Questions and answers on a nanobody for an OmpR family response regulator

The target is a DNA-binding response regulator of the OmpR family, from Actinomycetes.

Target sequence, possibly one domain of the full protein: MAAQRVLVAEDDPDIGLLIDFKLAQAGLDVITVADGAVVLDRARATEPDLFLLDVHLPGRSGLELCADLRQDPITRDKPIMLLSGGAHQWEIDEGLAAGANEYLVKPFSPAKLLEHVQNLLSAP

Starting nanobody, numbered sequentially along the chain: QVQLVESGGGSVQAGGSLRLSCVASGDLSGVRVYGWFRQAPGKEREGVAALSPEDGSTYYADSVKGRFTVSLDNAKNTVYLQMNSLKPEDTALYYCAAYADPDDDSDDFFYIVYWGQGTQVTVSA

Backbone model:
Amino acid sequence: MAAQRVLVAEDDPDIGLLIDFKLAQAGLDVITVADGAVVLDRARATEPDLFLLDVHLPGRSGLELCADLRQDPITRDKPIMLLSGGAHQWEIDEGLAAGANEYLVKPFSPAKLLEHVQNLLSAP
Amino acid sequence: QVQLVESGGGSVQAGGSLRLSCVASGDLSGVRVYGWFRQAPGKEREGVAALSPEDGSTYYADSVKGRFTVSLDNAKNTVYLQMNSLKPEDTALYYCAAYADPDDDSDDFFYIVYWGQGTQVTVSA
């Protein structure tokens, strides 16, 4: 039985390692990139079950990536969770309008992040 | 409130091994994760390995799986990184990190990260 796969796009390596560790402890297969520009190609190569995207990324923002993923037949139906320091309602609304299923504000509890990821992975 | 001191770096030929040490001191009661990071010249810092002092679970970046092992000696408060089958691309400044929980009551805060000074690893072709 193959582990469910999460693609994490996060350019802060300190946060990235913590996310990777927490998700891997839960038995998830984690793929991490630091450059938004490579996300689509990596997604096609690895076919993740969920995308965890920082809004602020070099190369291509999490918002732009949402739109890209929703337009690609391979990825359009996959759950997307955004991470951002922006907590204003208009920022959250913008993320959801771009195609994200959820928006999690930084800083976040690693346990809370995992809970949200698992909920998205279990939704029909 | 957490101090980290790395040692054990040096120069080695490809295929060789090194063991890095990170001695932790200060108020360690809040430390939830120890991490090893590395930064090669001209590149971004990258996570290499992580370990939970609570249950001993570990994590490794794909680039080092099967070659590196992280461990903890609780009696000495020392985190180790055993690096085997070293490659020239492992050449970097290696940092120890500690993720500490600053306050159990904080819903929106995660860990404070403490850093060591780094120890240089150089792997010759």

Every structure and every verdict on binding below is computed, not measured at the bench.

Q: Say whether S52M raises predicted binding.

A: It doesn't; it lowers it, and by a large margin. Residue 52 sits in the nanobody's second CDR loop, where S52 packs against the target's F21. With M52 the model no longer places this part of the interface with confidence, so there are no new contacts to read. A plausible reason is size and polarity: methionine is longer than serine and lacks its hydroxyl, which may suit this spot poorly. The starting design remains the incumbent.

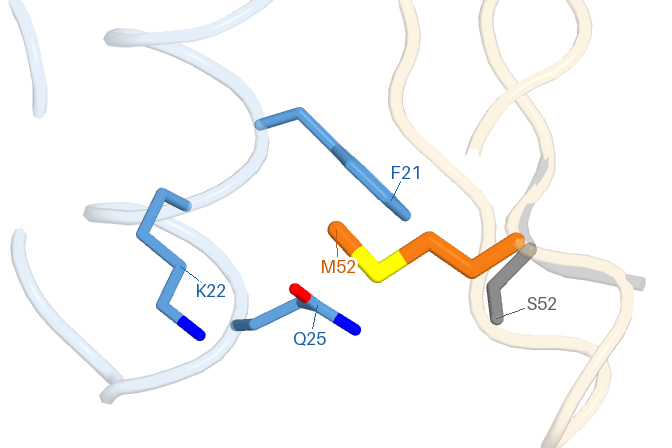
Close-up of S52M, with the old side chain in gray, the new one in orange and the target's F21, K22 and Q25 in blue; the variant is laid onto the earlier design's pose. In every panel, a dashed line is a polar contact in that particular model; the text counts only contacts that most of the models share.

Q: What does F110P do to the predicted strength of the complex?

A: It strengthens it, plainly. Residue 110 is in the third CDR loop, where F110 rests against the target's P107 and F108. The smaller P110 keeps both of those contacts. Nearby, the binder's Y111 gains a hydrogen bond to the target's K22 and packs against it as well. Proline is both nonpolar and rigid, so it may preserve the greasy contact while steadying the loop, though the contacts alone cannot prove that. F110P is carried forward, and the design that contains it is the new incumbent.

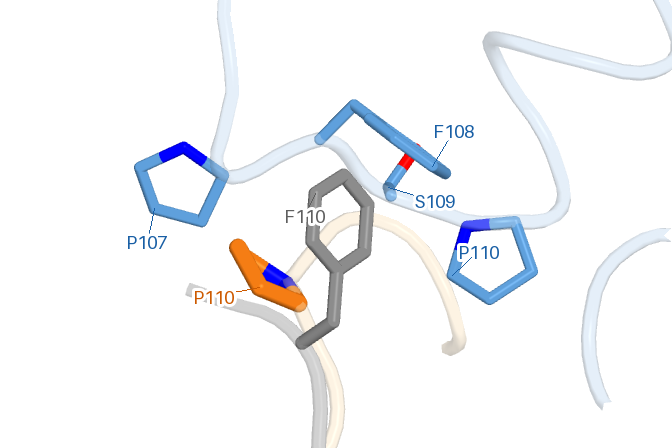
Close-up of F110P with the target's P107, F108, S109 and P110.

Q: How would you characterise the effect of D55A on predicted binding to the target?

A: Unfavourable: binding is expected to suffer badly. D55 belongs to the second CDR loop and only grazes the target's Q25; A55 has no lasting contact with the target at all. Further away, the binder's Y111 loses both its hydrogen bond to K22 and its packing there. The replacement removes a negative charge, but so slight a direct contact does not explain so large a drop. The incumbent keeps D55.

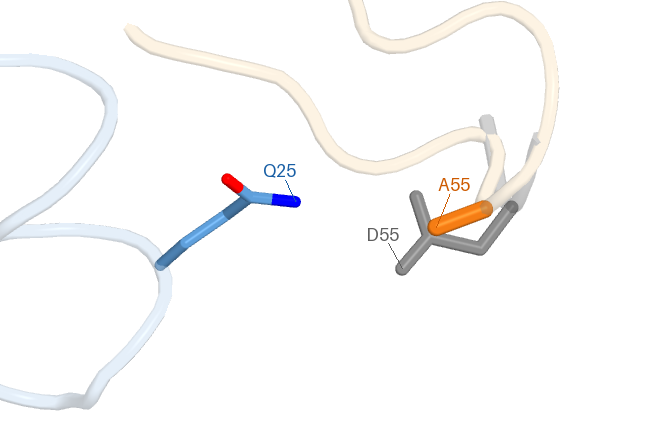
Close-up of D55A with the target's Q25.

Q: Say whether L51I + F109V + Y111F raises predicted binding.

A: It doesn't; the predicted loss is large. L51, in the second CDR loop, lies at the margin of the target's F21, and I51 stays there. F109, in the third loop, is similarly marginal to the target's S109 and P110, and V109 loses even that. Y111 packs on the target's L18, K22 and P110 and hydrogen-bonds to K22; F111 keeps L18 and P110 but loses K22. The binder's P110 also lets go of the target's F108. Phenylalanine has no hydroxyl, which likely accounts for the missing hydrogen bond, but three replacements arrive together and the drop cannot be assigned to any one. The incumbent is unchanged.

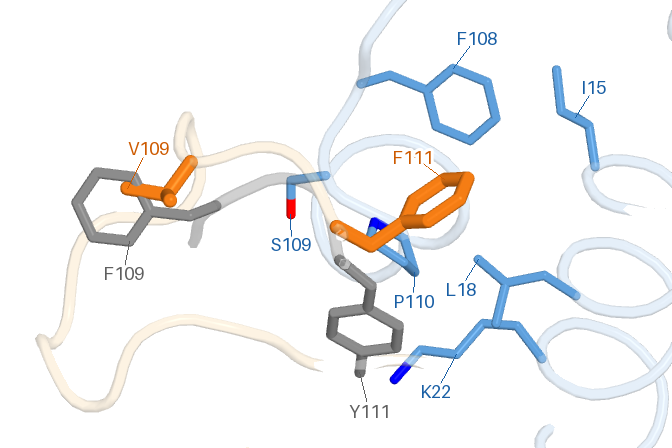
Close-up of Y111F and F109V with the target's I15, L18, K22, F108, S109 and P110.

Q: What does S52D + D101S + V113I do to the predicted strength of the complex?

A: It strengthens it, again plainly. D52 keeps the packing that S52 has on the target's F21 and adds a hydrogen bond to the target's Q25. The other two replacements are in the third CDR loop: residue 101 has no steady target contact before or after, while I113 comes just within reach of the target's D14, which V113 does not. D107 also forms a backbone-to-backbone hydrogen bond with the target's A111. Aspartate is compact and polar, a reasonable partner for glutamine, but the three replacements are not tested apart. All three are carried forward into the new incumbent.

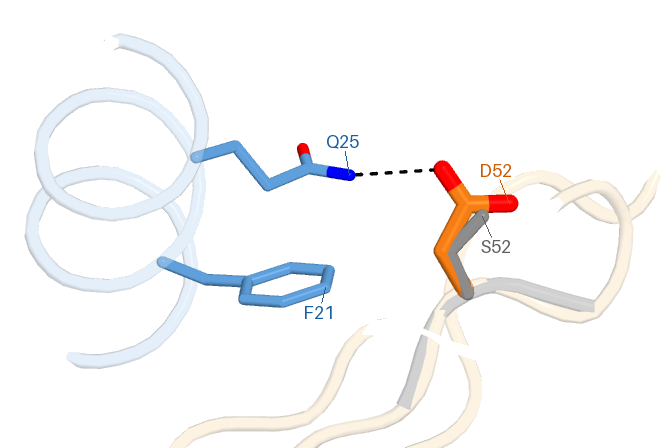
Close-up of S52D with the target's F21 and Q25.

Q: How would you characterise the effect of F109A on predicted binding?

A: Neutral: binding is modelled as about the same. A109 remains at the edge of the target's S109 and P110, just as F109 does. The neighbouring D107 changes partners, giving up its salt bridge with the target's K22 and its backbone bond with A111, while its backbone picks up a hydrogen bond to the target's S109. The large aromatic ring at 109 apparently contributes little, as its slight contacts suggest. With no gain to bank, the incumbent keeps F109.

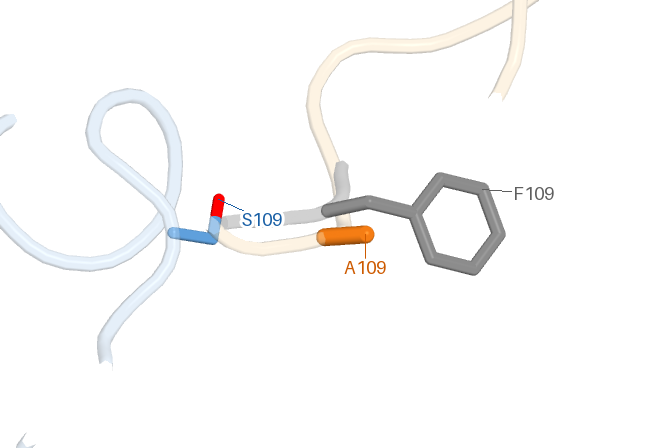
Close-up of F109A with the target's S109.

Q: Say whether D107S + F109W + P110L raises predicted binding.

A: It doesn't; it lowers it sharply. All three positions lie in the third CDR loop. D107 holds a salt bridge with the target's K22 and a backbone bond with A111; S107 merely skirts S109 and A111. W109 sits at the fringe of F108 and S109, and L110 still packs on P107 and F108, as P110 does. Elsewhere, the binder's F37 loses the target's P13, and Y111 loses K22 entirely. Serine carries no charge, so it cannot replace the salt bridge. Yet F109A gives up that same bridge at no predicted cost, so its loss alone is a doubtful explanation, and the three replacements cannot be separated. The incumbent stands.

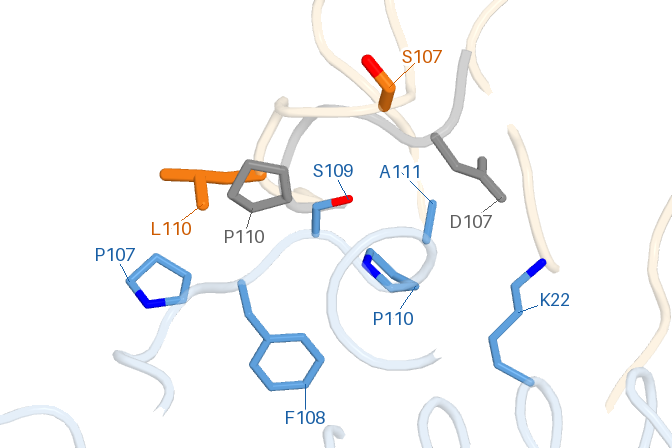
Close-up of P110L and D107S with the target's K22, P107, F108, S109, P110 and A111.

Q: What does I112E do to the predicted strength of the complex?

A: Nothing notable. Residue 112 is in the third CDR loop but has no steady contact with the target, whether as isoleucine or as glutamate. The one change is at D107, whose backbone trades its hydrogen bond with the target's A111 for one to S109. Swapping a greasy side chain for a charged one probably matters little where neither touches the target. The incumbent keeps I112.

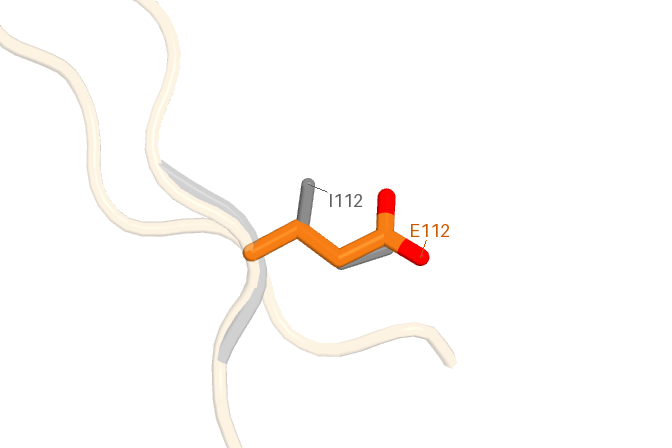
Close-up of I112E, with no target residue close enough to be drawn.

Q: How would you characterise the effect of D52Y on predicted binding to the target?

A: Unfavourable: a large loss is predicted. In the incumbent, D52 packs on the target's F21 and hydrogen-bonds to Q25. With Y52 the model offers no trustworthy placement, so neither contact can be counted on. Tyrosine is far bulkier than aspartate and uncharged, and may simply be too big for this part of the second CDR loop. D52 stays in the incumbent.

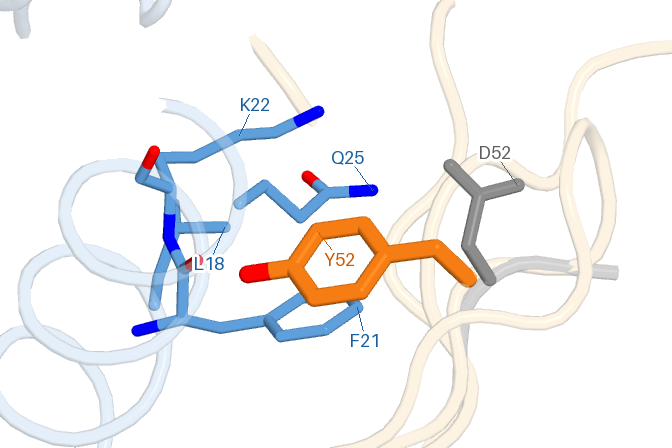
Close-up of D52Y with the target's L18, F21, K22 and Q25, the variant laid onto the earlier design's pose.

Q: Say whether V33Y + L51V + T58F raises predicted binding.

A: It doesn't; predicted binding falls a long way. All three positions surround the target's F21: V33, in the first CDR loop, packs on it, while L51 and T58, in the second, sit at its margin. None of the new side chains is placed with confidence. Tyrosine and phenylalanine add considerable bulk around F21 while valine trims a little away, so a poorer fit is a fair guess, but which replacement matters most is unknown. The incumbent is retained.

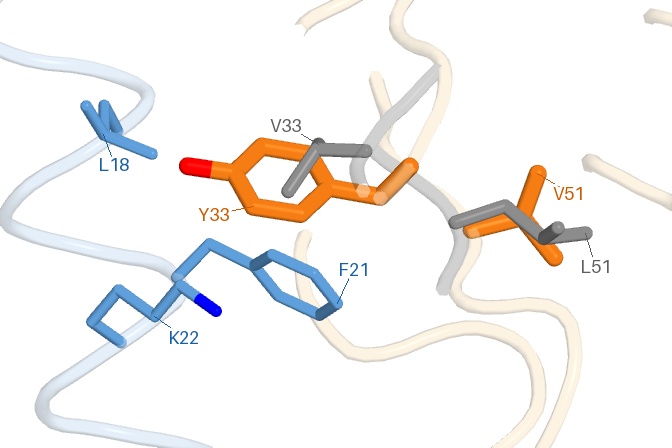
Close-up of V33Y and L51V with the target's L18, F21 and K22, the variant laid onto the earlier design's pose.

Q: What does L51I + D52I + Y111M do to the predicted strength of the complex?

A: It weakens it greatly. L51 has only a marginal contact with the target's F21, but the other two positions do more: D52 packs on F21 and hydrogen-bonds to Q25, and Y111 packs on L18, K22 and P110 and hydrogen-bonds to K22. The model cannot settle any of the three new side chains. Isoleucine and methionine cannot make those side-chain hydrogen bonds, which may contribute, though the shares remain unresolved. The incumbent holds.

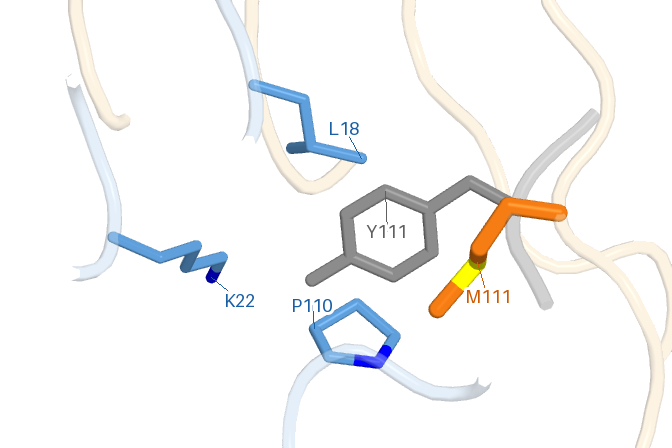
Close-up of Y111M with the target's L18, K22 and P110, the variant laid onto the earlier design's pose.

Q: How would you characterise the effect of L51W on predicted binding?

A: Unfavourable: binding is predicted to be plainly worse, though not drastically so. W51 has the same marginal contact with the target's F21 as L51, so the contacts do not explain the decline. Tryptophan's much greater size is one possible cause. L51 remains in the incumbent.

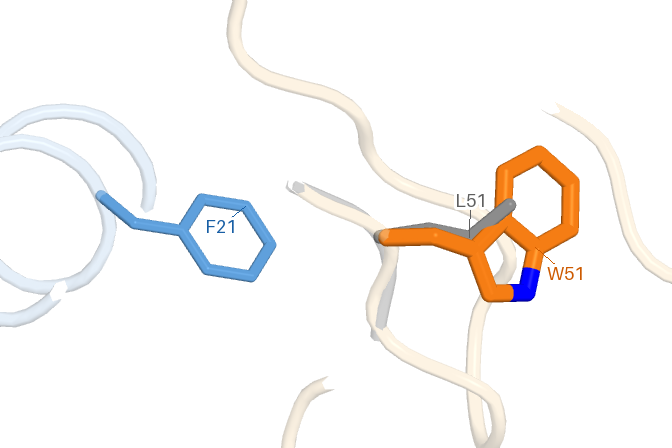
Close-up of L51W with the target's F21.

Q: Say whether Y99L raises predicted binding.

A: It doesn't; it causes a large predicted loss. Y99 is in the third CDR loop, where its side chain hydrogen-bonds to the backbone of the target's D14 and packs on L18. L99 has no reliable placement. Leucine is nonpolar and cannot make that hydrogen bond, a likely part of the reason. Because this is a single replacement, the loss belongs to position 99. The incumbent keeps its tyrosine.

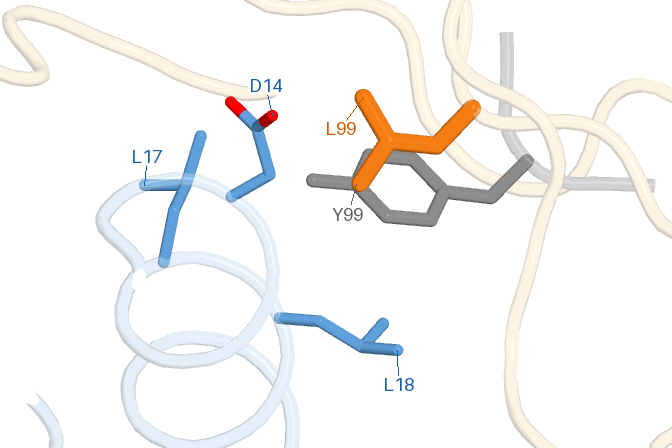
Close-up of Y99L with the target's D14, L17 and L18.

Q: What does Y99G + D107E + F109L do to the predicted strength of the complex?

A: It weakens it severely. Y99 brings its contacts with D14 and L18, D107 its salt bridge with K22 and backbone bond with A111, and F109 only a light brush with S109 and P110. None of the replacements is confidently positioned. Glycine has no side chain to stand in for tyrosine's, and Y99L already shows the position to be sensitive, but that does not clear D107E or F109L. The incumbent is unaltered.

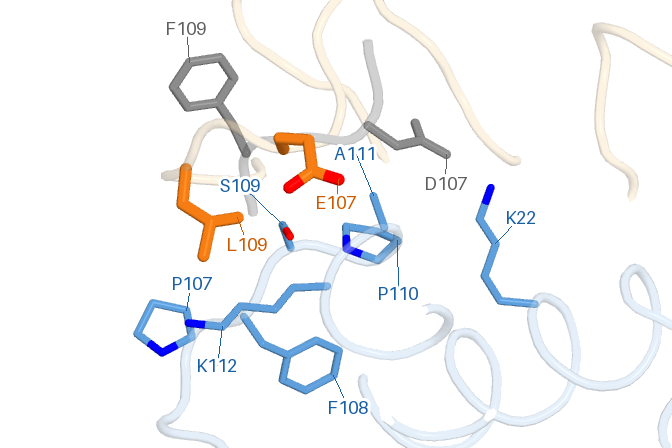
Close-up of D107E and F109L with the target's K22, P107, F108, S109, P110, A111 and K112, the variant laid onto the earlier design's pose.

Q: How would you characterise the effect of S57G + Y99I + Y111W on predicted binding?

A: Unfavourable, and strongly so in the model. S57, in the second CDR loop, hydrogen-bonds to the target's Q25; Y99 holds D14 and L18; Y111 holds L18, K22 and P110. None of the three new side chains has a dependable pose. Glycine and isoleucine both lack the hydroxyl of the residue they replace, so lost hydrogen bonding is a reasonable suspicion, but the blame cannot be divided. The incumbent stays as it is.

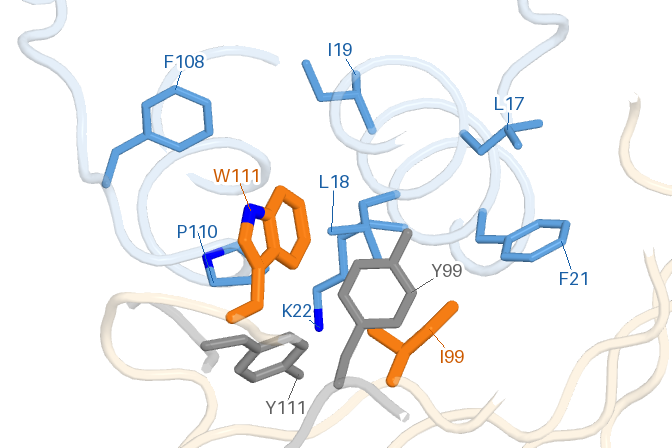
Close-up of Y111W and Y99I with the target's L17, L18, I19, F21, K22, F108 and P110.

The best design overall is therefore the incumbent carrying F110P, S52D, D101S and V113I, predicted to bind far better than the starting nanobody, with a confidently modelled interface.

Final nanobody sequence: QVQLVESGGGSVQAGGSLRLSCVASGDLSGVRVYGWFRQAPGKEREGVAALDPEDGSTYYADSVKGRFTVSLDNAKNTVYLQMNSLKPEDTALYYCAAYASPDDDSDDFPYIIYWGQGTQVTVSA

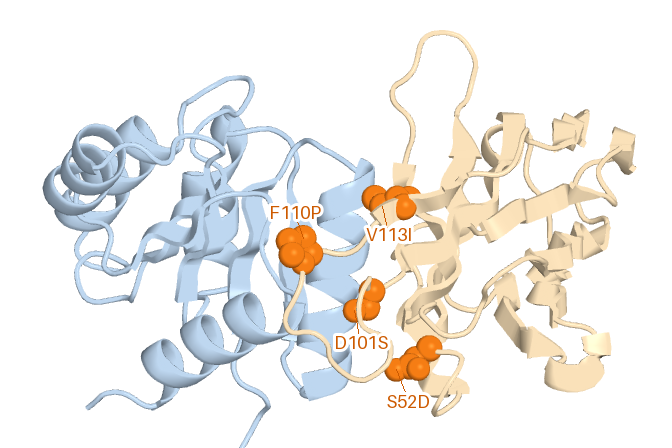
The whole final complex, target in pale blue and binder in pale orange, with the side chains that differ from the start shown as orange spheres.

What does this target want from a binder? The predictions favor a tyrosine at 99, able to hydrogen-bond to the backbone of D14 and pack on L18; leucine fails there alone, and glycine and isoleucine fail in company. They favor a compact, polar residue at 52, beside F21 and Q25. Aspartate appears in the best design, while methionine and tyrosine each do badly alone and isoleucine does badly in a group.

At 110, a rigid, nonpolar proline suits the patch formed by P107 and F108 better than phenylalanine does. At 111, tyrosine serves L18, K22 and P110 together; phenylalanine, methionine and tryptophan all appear in losing variants, but never alone. D55 is worth keeping even though its contacts do not say why, and L51 should not become tryptophan.

Other lessons are softer. S57 and V33 contact Q25 and F21, but are changed only in groups. D107 can pair with K22, though that salt bridge seems dispensable. Positions 109 and 112 tolerate alanine and glutamate respectively. The shares of D101S and V113I in the gain are unknown. F37, R45, A50, Y59 and W115 also line the modelled interface, but are never varied here. Above all, the predictions advise against bulky or purely greasy side chains at 52, and against giving up the tyrosine at 99.